The problem at this site is a mixed surface. Two helices offer a greasy strip of isoleucine, alanine and proline, but acidic side chains sit at one end and polar groups, including exposed backbone, at the other. A binder has to cover the grease without leaving the polar groups unsatisfied. The target is thiamine phosphate synthase from Periweissella beninensis, an enzyme of vitamin B1 synthesis, and the binder is a 65-residue helical miniprotein. Everything here, structures and binding outcomes alike, is computed; nothing has been measured.

Target sequence: MLKFETNMLQCYLVVGRQDLKPGTDILEFVAIALASGVTAVQYREKGPMAPNDTTKQAIALGLRRVTKQYNVPLIIDDDWQLALQCQADGIHIGQSDVKVTELVNILTQRSLQPPFIGLSVSTPEQMPNAIIASHLSYIGSGPIFATNSKQDADPVIGIVGLRKIIAITNLPIVAIGGIDYNNIQYLKNLPISGVAIISALTKAPINKLPTIVQQLKFNF

Starting binder, the first parent sequence: SEAEELLALFRSLAERAGPDREAFSPLFLLMLIRLKGNPEVRQAMIQIYAERQKRYQEYKKREKR

The predicted pose of the binder on its target:
């Protein structure tokens, strides 16, 4: 399993089947994204059309095989059992998921080389104390920008909100939410480690992925 | 070169597989990793994939009619 390195955050793909255009196979899409230069892959399934557990396992095992061949970390969203089953390099959790201390206890009991942990932190109040934070490899912060079609409850934090997070931690930060070619320039001068991308990659024309990844990737 | 030979082989095998995703997908995944170091060949493979995906979608539309 890969040890966490900050450069893994430079262009961080987040993907599940719900994010892809109809008829697009997730393993083929991720293989193209890897060949195009993404630096991390998070497998994340949301919503009522999420696959059942057996299908999730098959997908995660396929993603493990493909990401391993590119020496790129696979991160699993929330589901630590799936992460252990597929030998993922990392786990990413949000504020309503299992608590960091509980997750650390579970992982150390079940693995000699536990996966690294990322946490969603979008306001200063969400930042854990130093003892808990010492178990984290990175944080994800967002949404930075609004999306056109979303009526989510999650408030946009903007550049101002991101700067507040930057000010209170030395953990590597990956920015997420509404990030694309048109607005990436507002992020590249900030002391963050990269960007996490969903729709700017998953909805793009497949033949444009190498160009788009190059445009979004941090620290070239 | 090996990269040009592998691309030519991939194009021939992709054409013979037709719309059969089960035959094509393992070939595509293997060849993409094999040729990842050559940007022009990588782009050509991605373009072949994109064209094939369009044909697959048209095939599925006719099947449903």
């Amino acid at each position: 399993m890969l040890k966490f390195e900050t450069n893994m955050l430079q262009c961080y793909l987040v993907v599940g089947r719900q994010d892809l255009k109809p008829g697009t196979d997730i393993l083929e899409f991720v293989a193209i994204a890897l060949a195009s230069g993404v630096t991390a892959v998070q497998y994340r399934e949301k919503g009522p059309m999420a696959p059942n557990d057996t299908t999730k396992q098959a997908i995660a095992l396929g993603l493990r095989r493909v990401t391993k061949q590119y020496n790129v970390p696979l991160i699993i969203d929330d589901d630590w059992q799936l992460a252990l089953q597929c030998q993922a390099d990392g786990i990413h959790i949000g504020q309503s998921d299992v608590k960091v201390t509980e997750l650390v206890n579970i992982l150390t009991q079940r693995s000699l080389q536990p996966p690294f942990i990322g946490l969603s932190v979008s306001t200063p109040e969400q930042m854990p104390n130093a003892i808990i934070a010492s178990h984290l490899s990175y944080i994800g912060s967002g949404p930075i920008f609004a999306t056109n079609s979303k009526q989510d409850a999650d408030p946009v934090i903007g550049i101002v909100g991101l700067r507040k997070i930057i000010a209170i931690t030395n953990l590597p930060i990956v920015a997420i939410g509404g990030i694309d070619y048109n607005n990436i320039q507002y992020l590249k001068n900030l002391p963050i480690s990269g960007v996490a991308i969903i729709s700017a990659l998953t909805k793009a024309p497949i033949n444009k992925l190498p160009t788009i990844v190059q445009q979004l990737k941090f620290n070239f | 070169s090996e990269a040009e030979e592998l691309l030519a082989l991939f194009r021939s095998l992709a054409e013979r597989a037709g719309p059969d995703r089960e035959a094509f997908s393992p070939l595509f995944l293997l060849m993409l990793i094999r040729l990842k170091g050559n940007p022009e060949v990588r782009q050509a493979m991605i373009q072949i994939y994109a064209e094939r995906q369009k044909r697959y979608q048209e095939y599925k539309k006719r099947e449903k009619r």

In the starting model, binder helix 2 runs over the target's Glu28, Ala31, Ile32 and Ala35. Binder Phe28, Leu29 and Leu32 cover this stretch, while Ile33 and Lys36 reach target Gln69 and Tyr70. Binder helix 3 brings Ile46 and Tyr49 to target Ile32 and Ile206, and Gln53 to the loop at Gly23 and Thr24. Each step below is compared with the parent sequence of the moment.

## Step 1: positions 46 and 53

The mutations are isoleucine 46 to threonine and glutamine 53 to arginine, both on binder helix 3. Ile46 rests against target Ile32, Ile206 and Pro210; Gln53 hydrogen-bonds to Thr24 and to the backbone of Gly23.

For this double variant, we'd expect binding to be far weaker than the parent sequence's, so neither mutation is kept. The model doesn't settle on a placement for either new side chain. Threonine is smaller and more polar than isoleucine, which probably suits the greasy patch less well, but the pair can't be separated.

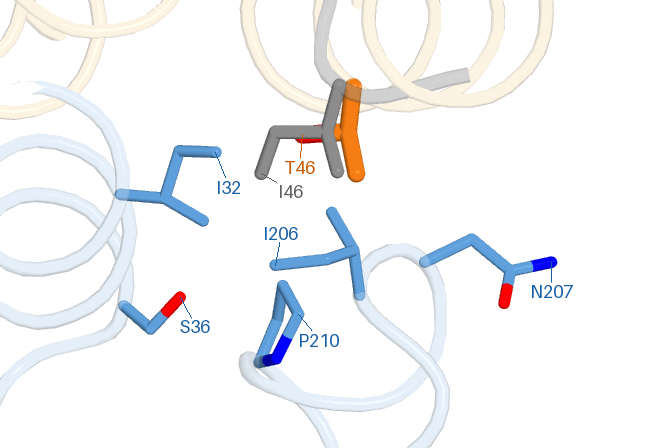
Isoleucine 46 to threonine, with the old side chain in gray, the new one in orange and target residues Ile32, Ser36, Ile206, Asn207 and Pro210 in blue. In every panel, a dashed line is a polar contact in that particular model; the description keeps to bonds found in a majority of the models.

## Step 2: positions 33 and 53

Here isoleucine 33 becomes asparagine and glutamine 53 becomes methionine. Ile33, on binder helix 2, lies against target Gln69 and Tyr70. Gln53 makes the same loop hydrogen bonds as before.

It is this pair that is being evaluated, and the resulting binder is predicted to be a far looser binder of the target than the parent sequence, which stays in place. Neither new residue has a contact that can be read with confidence. A plausible reason is that one mutation gives up greasy surface and the other gives up hydrogen bonding, though their shares are unknown.

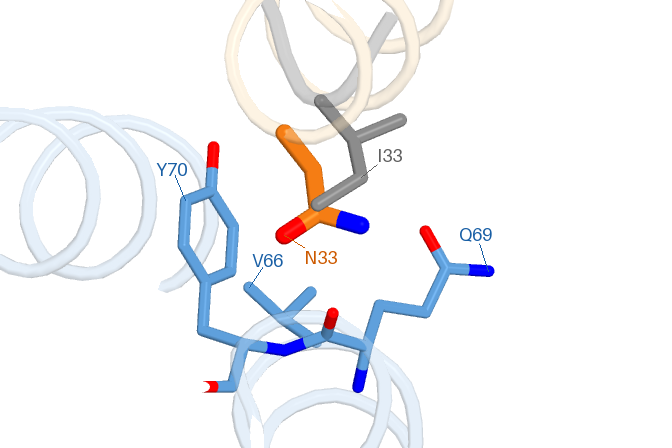
Isoleucine 33 to asparagine, beside target residues Val66, Gln69 and Tyr70.

## Step 3: position 42

A single mutation, arginine 42 to lysine, sits near the start of binder helix 3. Arg42 hydrogen-bonds to the backbone of target Ala35 and lies along that residue.

The mutation is predicted to compromise affinity for the target severely, and arginine stays. The model gives no reliable position for Lys42. Both side chains are positively charged, so loss of charge can't be the reason, and the contacts don't supply another.

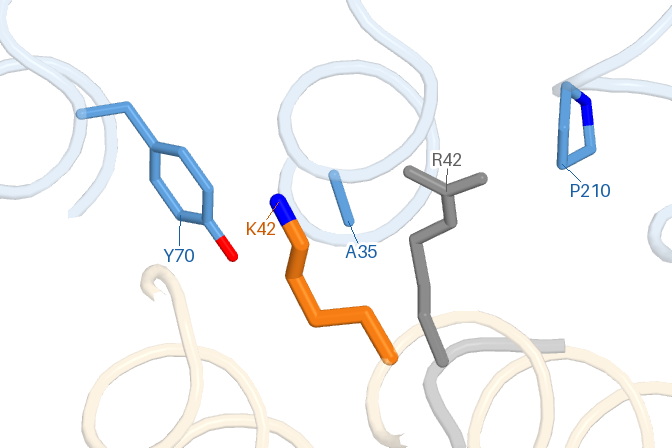
Arginine 42 to lysine, beside target residues Ala35, Tyr70 and Pro210.

## Step 4: positions 33 and 36

The mutations are isoleucine 33 to valine and lysine 36 to leucine. Ile33 touches target Gln69 and Tyr70. Lys36, in the loop after binder helix 2, hydrogen-bonds to the backbone of Gln69 and rests on Tyr70.

Under this double variant, the model expects interaction with the target to be strongly disfavoured, and the parent sequence is unchanged. No dependable contacts emerge for Val33 or Leu36. Leucine's side chain can't hydrogen-bond, which may matter beside the Gln69 backbone, but the valine could contribute too.

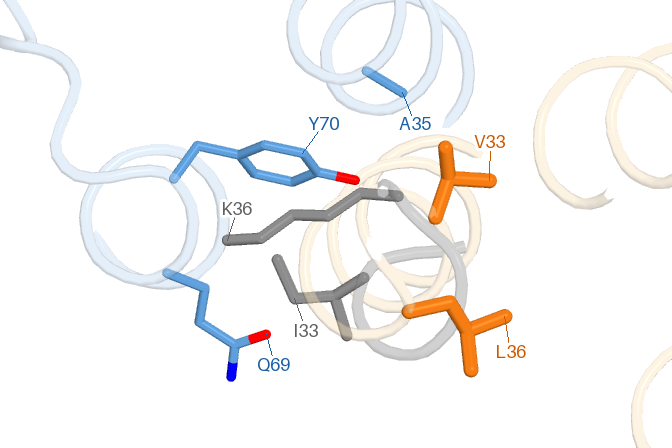
Lysine 36 to leucine and isoleucine 33 to valine, beside target residues Ala35, Gln69 and Tyr70.

## Step 5: positions 43 and 46

On binder helix 3, glutamine 43 becomes phenylalanine and isoleucine 46 becomes lysine. Gln43 hydrogen-bonds to the backbone of target Asn207; Ile46 covers Ile32, Ile206 and Pro210.

The thing to know about this pair is that it is predicted to weaken the interaction with the target greatly. Neither mutation carries forward, and where the new side chains would sit is uncertain. Placing a charged lysine among nonpolar residues is a likely cost, although Phe43 may add its own.

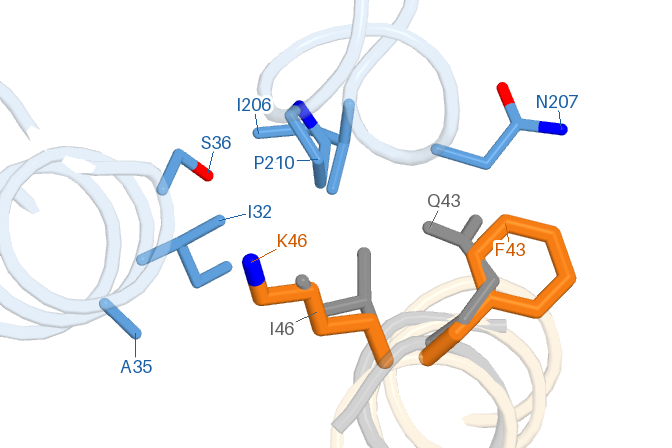
Isoleucine 46 to lysine and glutamine 43 to phenylalanine, beside target residues Ile32, Ala35, Ser36, Ile206, Asn207 and Pro210.

## Step 6: position 36

Lysine 36 to methionine is tried alone. As before, Lys36 hydrogen-bonds to the backbone of target Gln69 and rests on Tyr70.

Binding to the target under this mutation is predicted to be severely impaired, and lysine remains. The model can't place Met36 with any certainty. Methionine is long and flexible like lysine but uncharged and without a hydrogen to donate, so the polar end of lysine probably matters here.

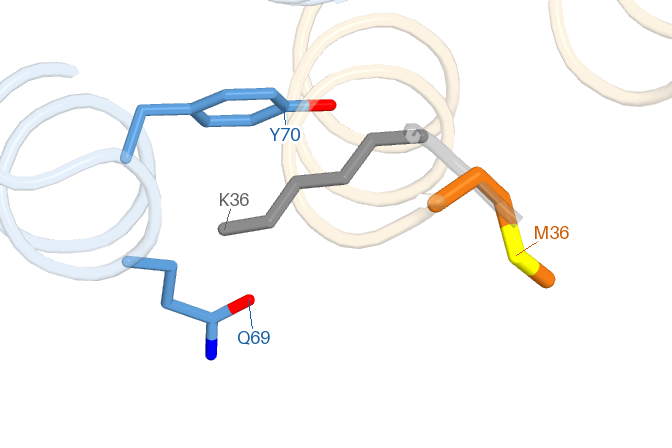
Lysine 36 to methionine, beside target residues Gln69 and Tyr70.

## Step 7: position 49

Tyrosine 49 to alanine removes a large aromatic side chain from binder helix 3. Tyr49 hydrogen-bonds to target Glu28 and also lies against Glu28, Ile32 and Ile206.

For the alanine variant, we'd expect binding to be far weaker than the parent sequence's, so tyrosine stays. Ala49 has no contacts the model is sure of. In this parent, the likely cause is the loss of both the ring and the hydroxyl.

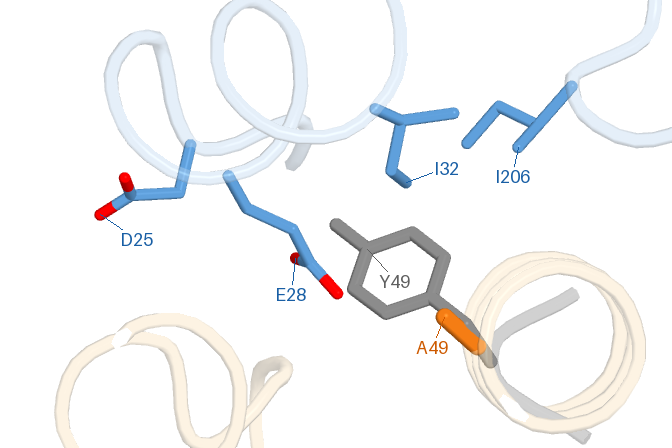
Tyrosine 49 to alanine, beside target residues Asp25, Glu28, Ile32 and Ile206.

## Step 8: position 29

Leucine 29 to isoleucine is a change of shape within binder helix 2. Leu29 touches only target Glu28.

It is this mutation that is being evaluated, and the resulting binder is predicted to be a tighter binder of the target than the parent sequence. Isoleucine 29 is carried forward. It now reaches target Leu27 and Ala31 as well as Glu28, and the backbone of binder Leu32 gains a hydrogen bond to Tyr70. Because the two side chains are equal in size and both greasy, the benefit probably comes from where the branch sits.

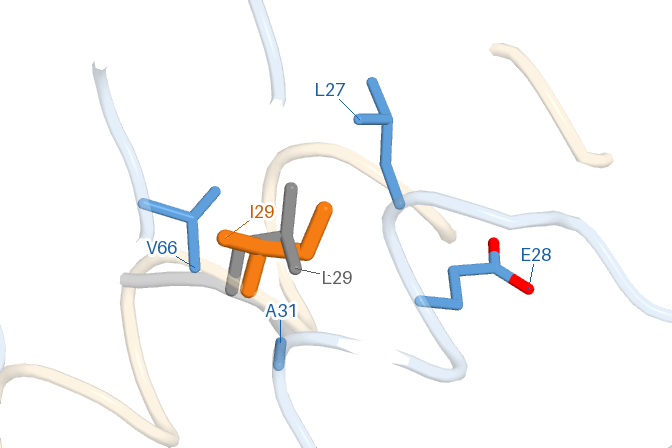
Leucine 29 to isoleucine, beside target residues Leu27, Glu28, Ala31 and Val66.

## Step 9: position 6

Leucine 6 to glutamate swaps a greasy residue for an acidic one on binder helix 1. Leu6 has no steady contact with the target.

The mutation is predicted to spare affinity for the target, leaving it about level with the parent sequence, and it isn't adopted. Glu6 makes no steady contact either, though binder Arg21 no longer lies against target Asp25. Distance from the target is the simplest explanation for so small an effect.

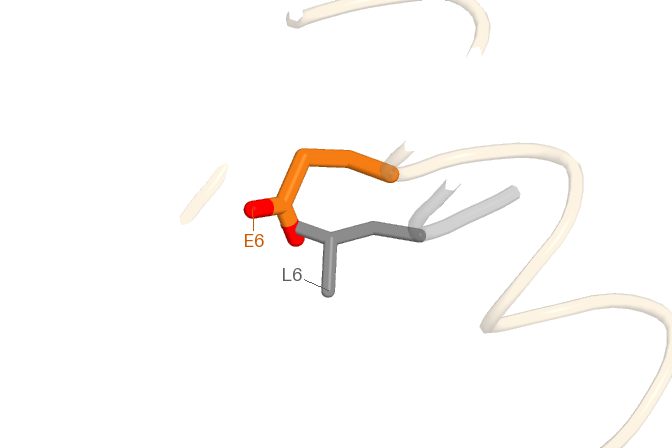
Leucine 6 to glutamate, with no target residue close enough to be drawn.

## Step 10: position 36

Lysine 36 to phenylalanine puts an aromatic ring in the loop near target Tyr70. The lysine's contacts are still the Gln69 backbone hydrogen bond and the Tyr70 surface.

Under this variant, interaction with the target is predicted to be strongly disfavoured, and lysine is retained. The model commits to no position for Phe36. Phenylalanine can't replace the side-chain hydrogen bond, and a ring near Tyr70 apparently doesn't make up for that.

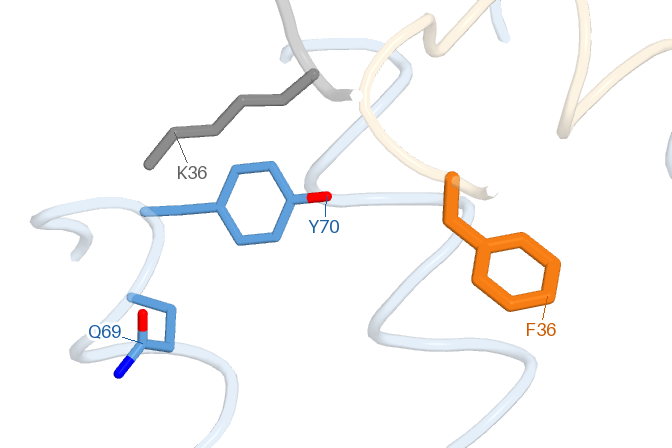
Lysine 36 to phenylalanine, beside target residues Gln69 and Tyr70.

## Step 11: positions 32 and 42

Leucine 32 becomes tyrosine and arginine 42 becomes tryptophan. Leu32 nestles against target Ala31, Ile32 and Ala35, with its backbone hydrogen-bonded to Tyr70. Arg42 lies along Ala35 and hydrogen-bonds to its backbone.

The thing to know about this pair is that it is predicted to weaken the interaction with the target greatly; both original residues stay. The new contacts are too uncertain to describe. Two bulky aromatics close to the small Ala35 may simply be too much, but neither is tested alone.

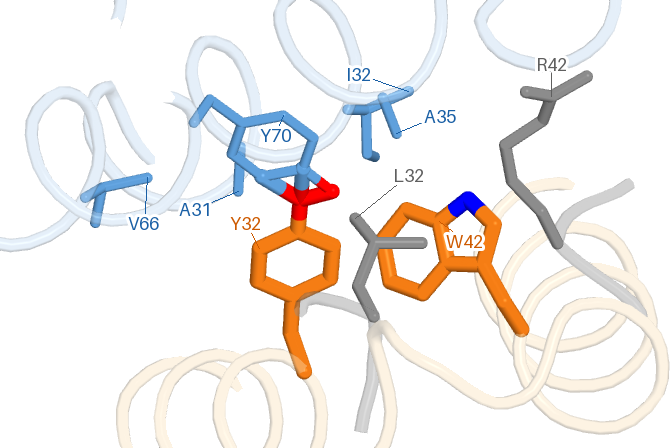
Leucine 32 to tyrosine and arginine 42 to tryptophan, beside target residues Ala31, Ile32, Ala35, Val66 and Tyr70.

## Step 12: positions 29 and 36

Isoleucine 29 returns to leucine, and lysine 36 becomes arginine. Ile29 touches target Leu27, Glu28 and Ala31; Lys36 has its usual hold on the Gln69 backbone and Tyr70.

Binding to the target under this pair is predicted to be severely impaired, so Ile29 and Lys36 stay. Leu29 loses Ala31, Arg36 keeps Tyr70 but not the Gln69 hydrogen bond, and binder Ile33 lets go of Tyr70. Arginine keeps the positive charge, so charge alone seems insufficient at position 36, though the leucine shares any blame.

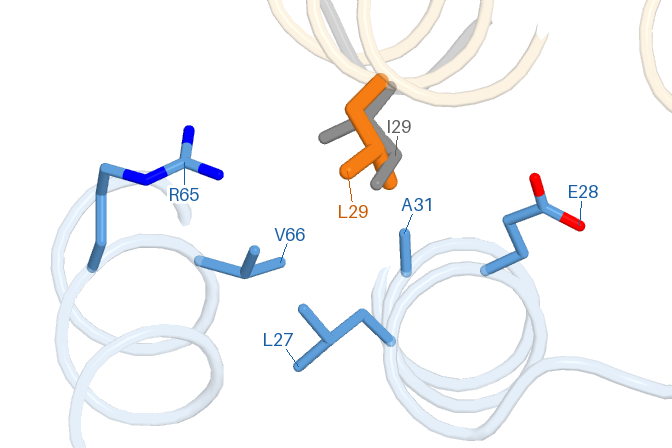
Isoleucine 29 to leucine, beside target residues Leu27, Glu28, Ala31, Arg65 and Val66.

## Step 13: position 28

Phenylalanine 28 to threonine replaces an aromatic residue on binder helix 2 with a small polar one. Phe28 sits against target Ile32.

For the threonine variant, we'd expect binding to be far weaker than the parent sequence's, and phenylalanine stays. Thr28 yields no trustworthy contacts. It offers much less greasy surface to Ile32, which is the likely reason.

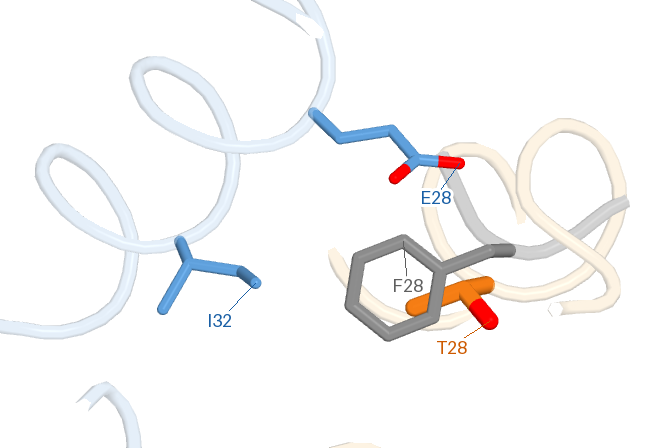
Phenylalanine 28 to threonine, beside target residues Glu28 and Ile32.

## Step 14: positions 35 and 49

Leucine 35 becomes tyrosine, and tyrosine 49 again becomes alanine, now in the parent with Ile29. Leu35 has no steady target contact; Tyr49 hydrogen-bonds to target Glu28 and covers Glu28, Ile32 and Ile206.

It is this pair that is being evaluated, and the resulting binder is predicted to be a tighter binder of the target than the parent sequence. Both mutations are carried forward. Tyr35 still has no steady contact, and Ala49 only grazes its old neighbours. Elsewhere, binder Phe28 gains Glu28, Tyr56 gains Pro22 and Ser25 shifts towards Asp25, while Arg21 loses its contacts with Gly23 and Asp25. The new contacts may compensate for the lost tyrosine, but the pair isn't separated.

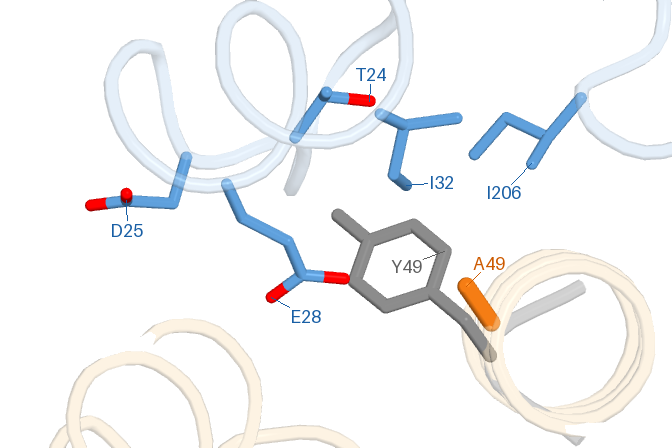
Tyrosine 49 to alanine, beside target residues Thr24, Asp25, Glu28, Ile32 and Ile206.

## Step 15: position 50

Alanine 50 to valine adds bulk on binder helix 3. Ala50 lies against target Ile206 and Asn207.

The mutation is predicted to compromise affinity for the target severely, and alanine stays. Val50 touches the same two residues, and binder Phe24 gains Glu28, but Ser25 loses Asp25, Ile29 loses Ala31 and Ile46 loses Pro210. The larger side chain may be pushing its neighbours out of place.

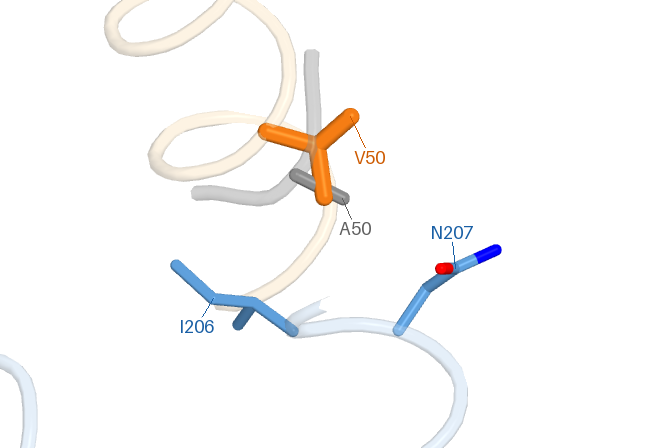
Alanine 50 to valine, beside target residues Ile206 and Asn207.

## Step 16: position 46

Isoleucine 46 to valine is a trim of one carbon. Ile46 covers target Ile32, Ile206 and Pro210.

Under this variant, interaction with the target is predicted to be disfavoured, and isoleucine stays. Val46 still meets Ile32 and Ile206 but exchanges Pro210 for Asn207. The shorter side chain probably fills the greasy patch less completely.

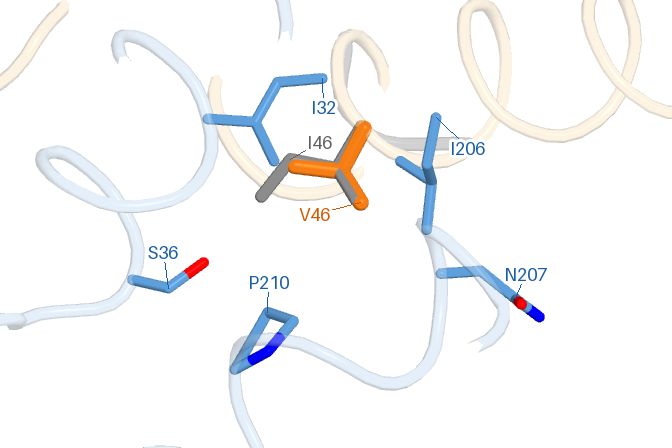
Isoleucine 46 to valine, beside target residues Ile32, Ser36, Ile206, Asn207 and Pro210.

## Step 17: positions 10 and 42

Phenylalanine 10 becomes leucine on binder helix 1, and arginine 42 becomes valine. Phe10 has no steady target contact; Arg42 now only lies against target Ala35.

The thing to know about this pair is that it is predicted to strengthen the interaction with the target, and both mutations are carried forward. Leu10 still makes no steady contact, and Val42 just brushes Ala35. Binder Phe24 and Ser25 now rest on Glu28, and Arg52 forms a salt bridge with it, while Ile29 loses Ala31 and Ile46 loses Pro210. The added contacts at acidic Glu28 may account for the gain, but which mutation prompts them is unknown.

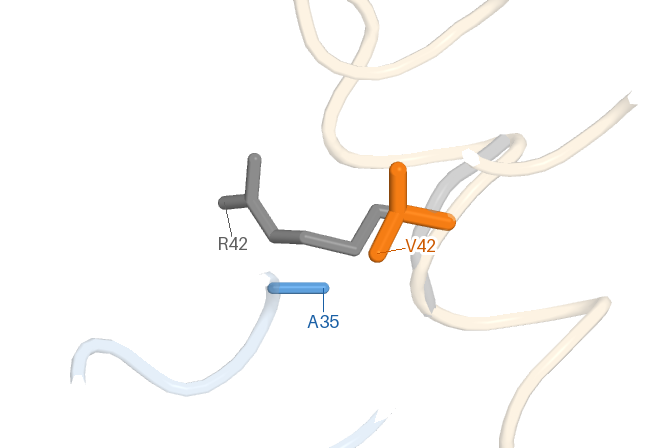
Arginine 42 to valine, beside target residue Ala35.

## The best design

The last parent sequence is the best overall. It carries leucine 10, isoleucine 29, tyrosine 35, valine 42 and alanine 49, and is predicted to bind far more strongly than the starting design.

Best binder: SEAEELLALLRSLAERAGPDREAFSPLFILMLIRYKGNPEVVQAMIQIAAERQKRYQEYKKREKR

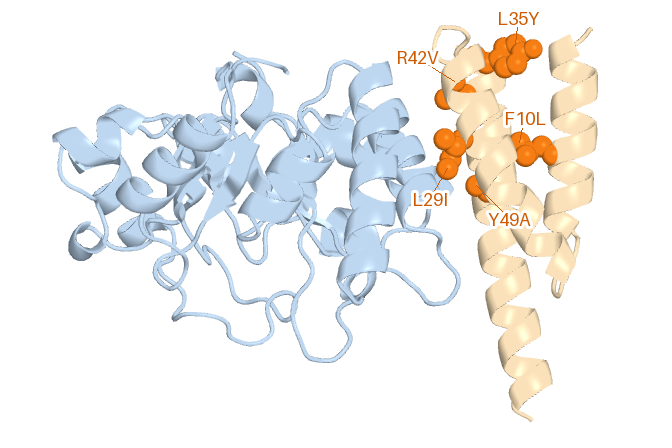
The whole final complex, with the target in pale blue, the binder in pale orange and the side chains that differ from the start as orange spheres.

## What this target wants from a binder

The predictions favour a greasy face on binder helix 2. Phenylalanine at 28 is well supported, since threonine alone costs a great deal. Isoleucine at 29 is better than leucine in the one direct comparison. Leucine 32 and isoleucine 33 also look worth keeping, but their replacements were only tried in pairs.

Position 36 wants lysine. Methionine and phenylalanine each fail badly alone, and leucine and arginine fail in pairs. The consistent theme is the hydrogen bond to the Gln69 backbone, which neither grease nor positive charge by itself seems to replace.

On binder helix 3, isoleucine suits position 46: valine alone is worse, and threonine and lysine do badly in company. Position 50 wants something small, because valine is much worse despite keeping its contacts. Glutamine 53 hydrogen-bonds to Thr24 and is best left alone, though that evidence also comes from pairs. At the acidic end, Ser25 and Arg52 answer Glu28 in the final model, but neither was varied.

Positions 42 and 49 call for caution. Lysine 42 does badly in the starting design, while valine 42 is part of a later gain; alanine 49 does badly alone at first, then takes part in an improvement. What these positions tolerate seems to depend on the rest of the binder, so a mutation that fails in one parent may merit another look in a later one.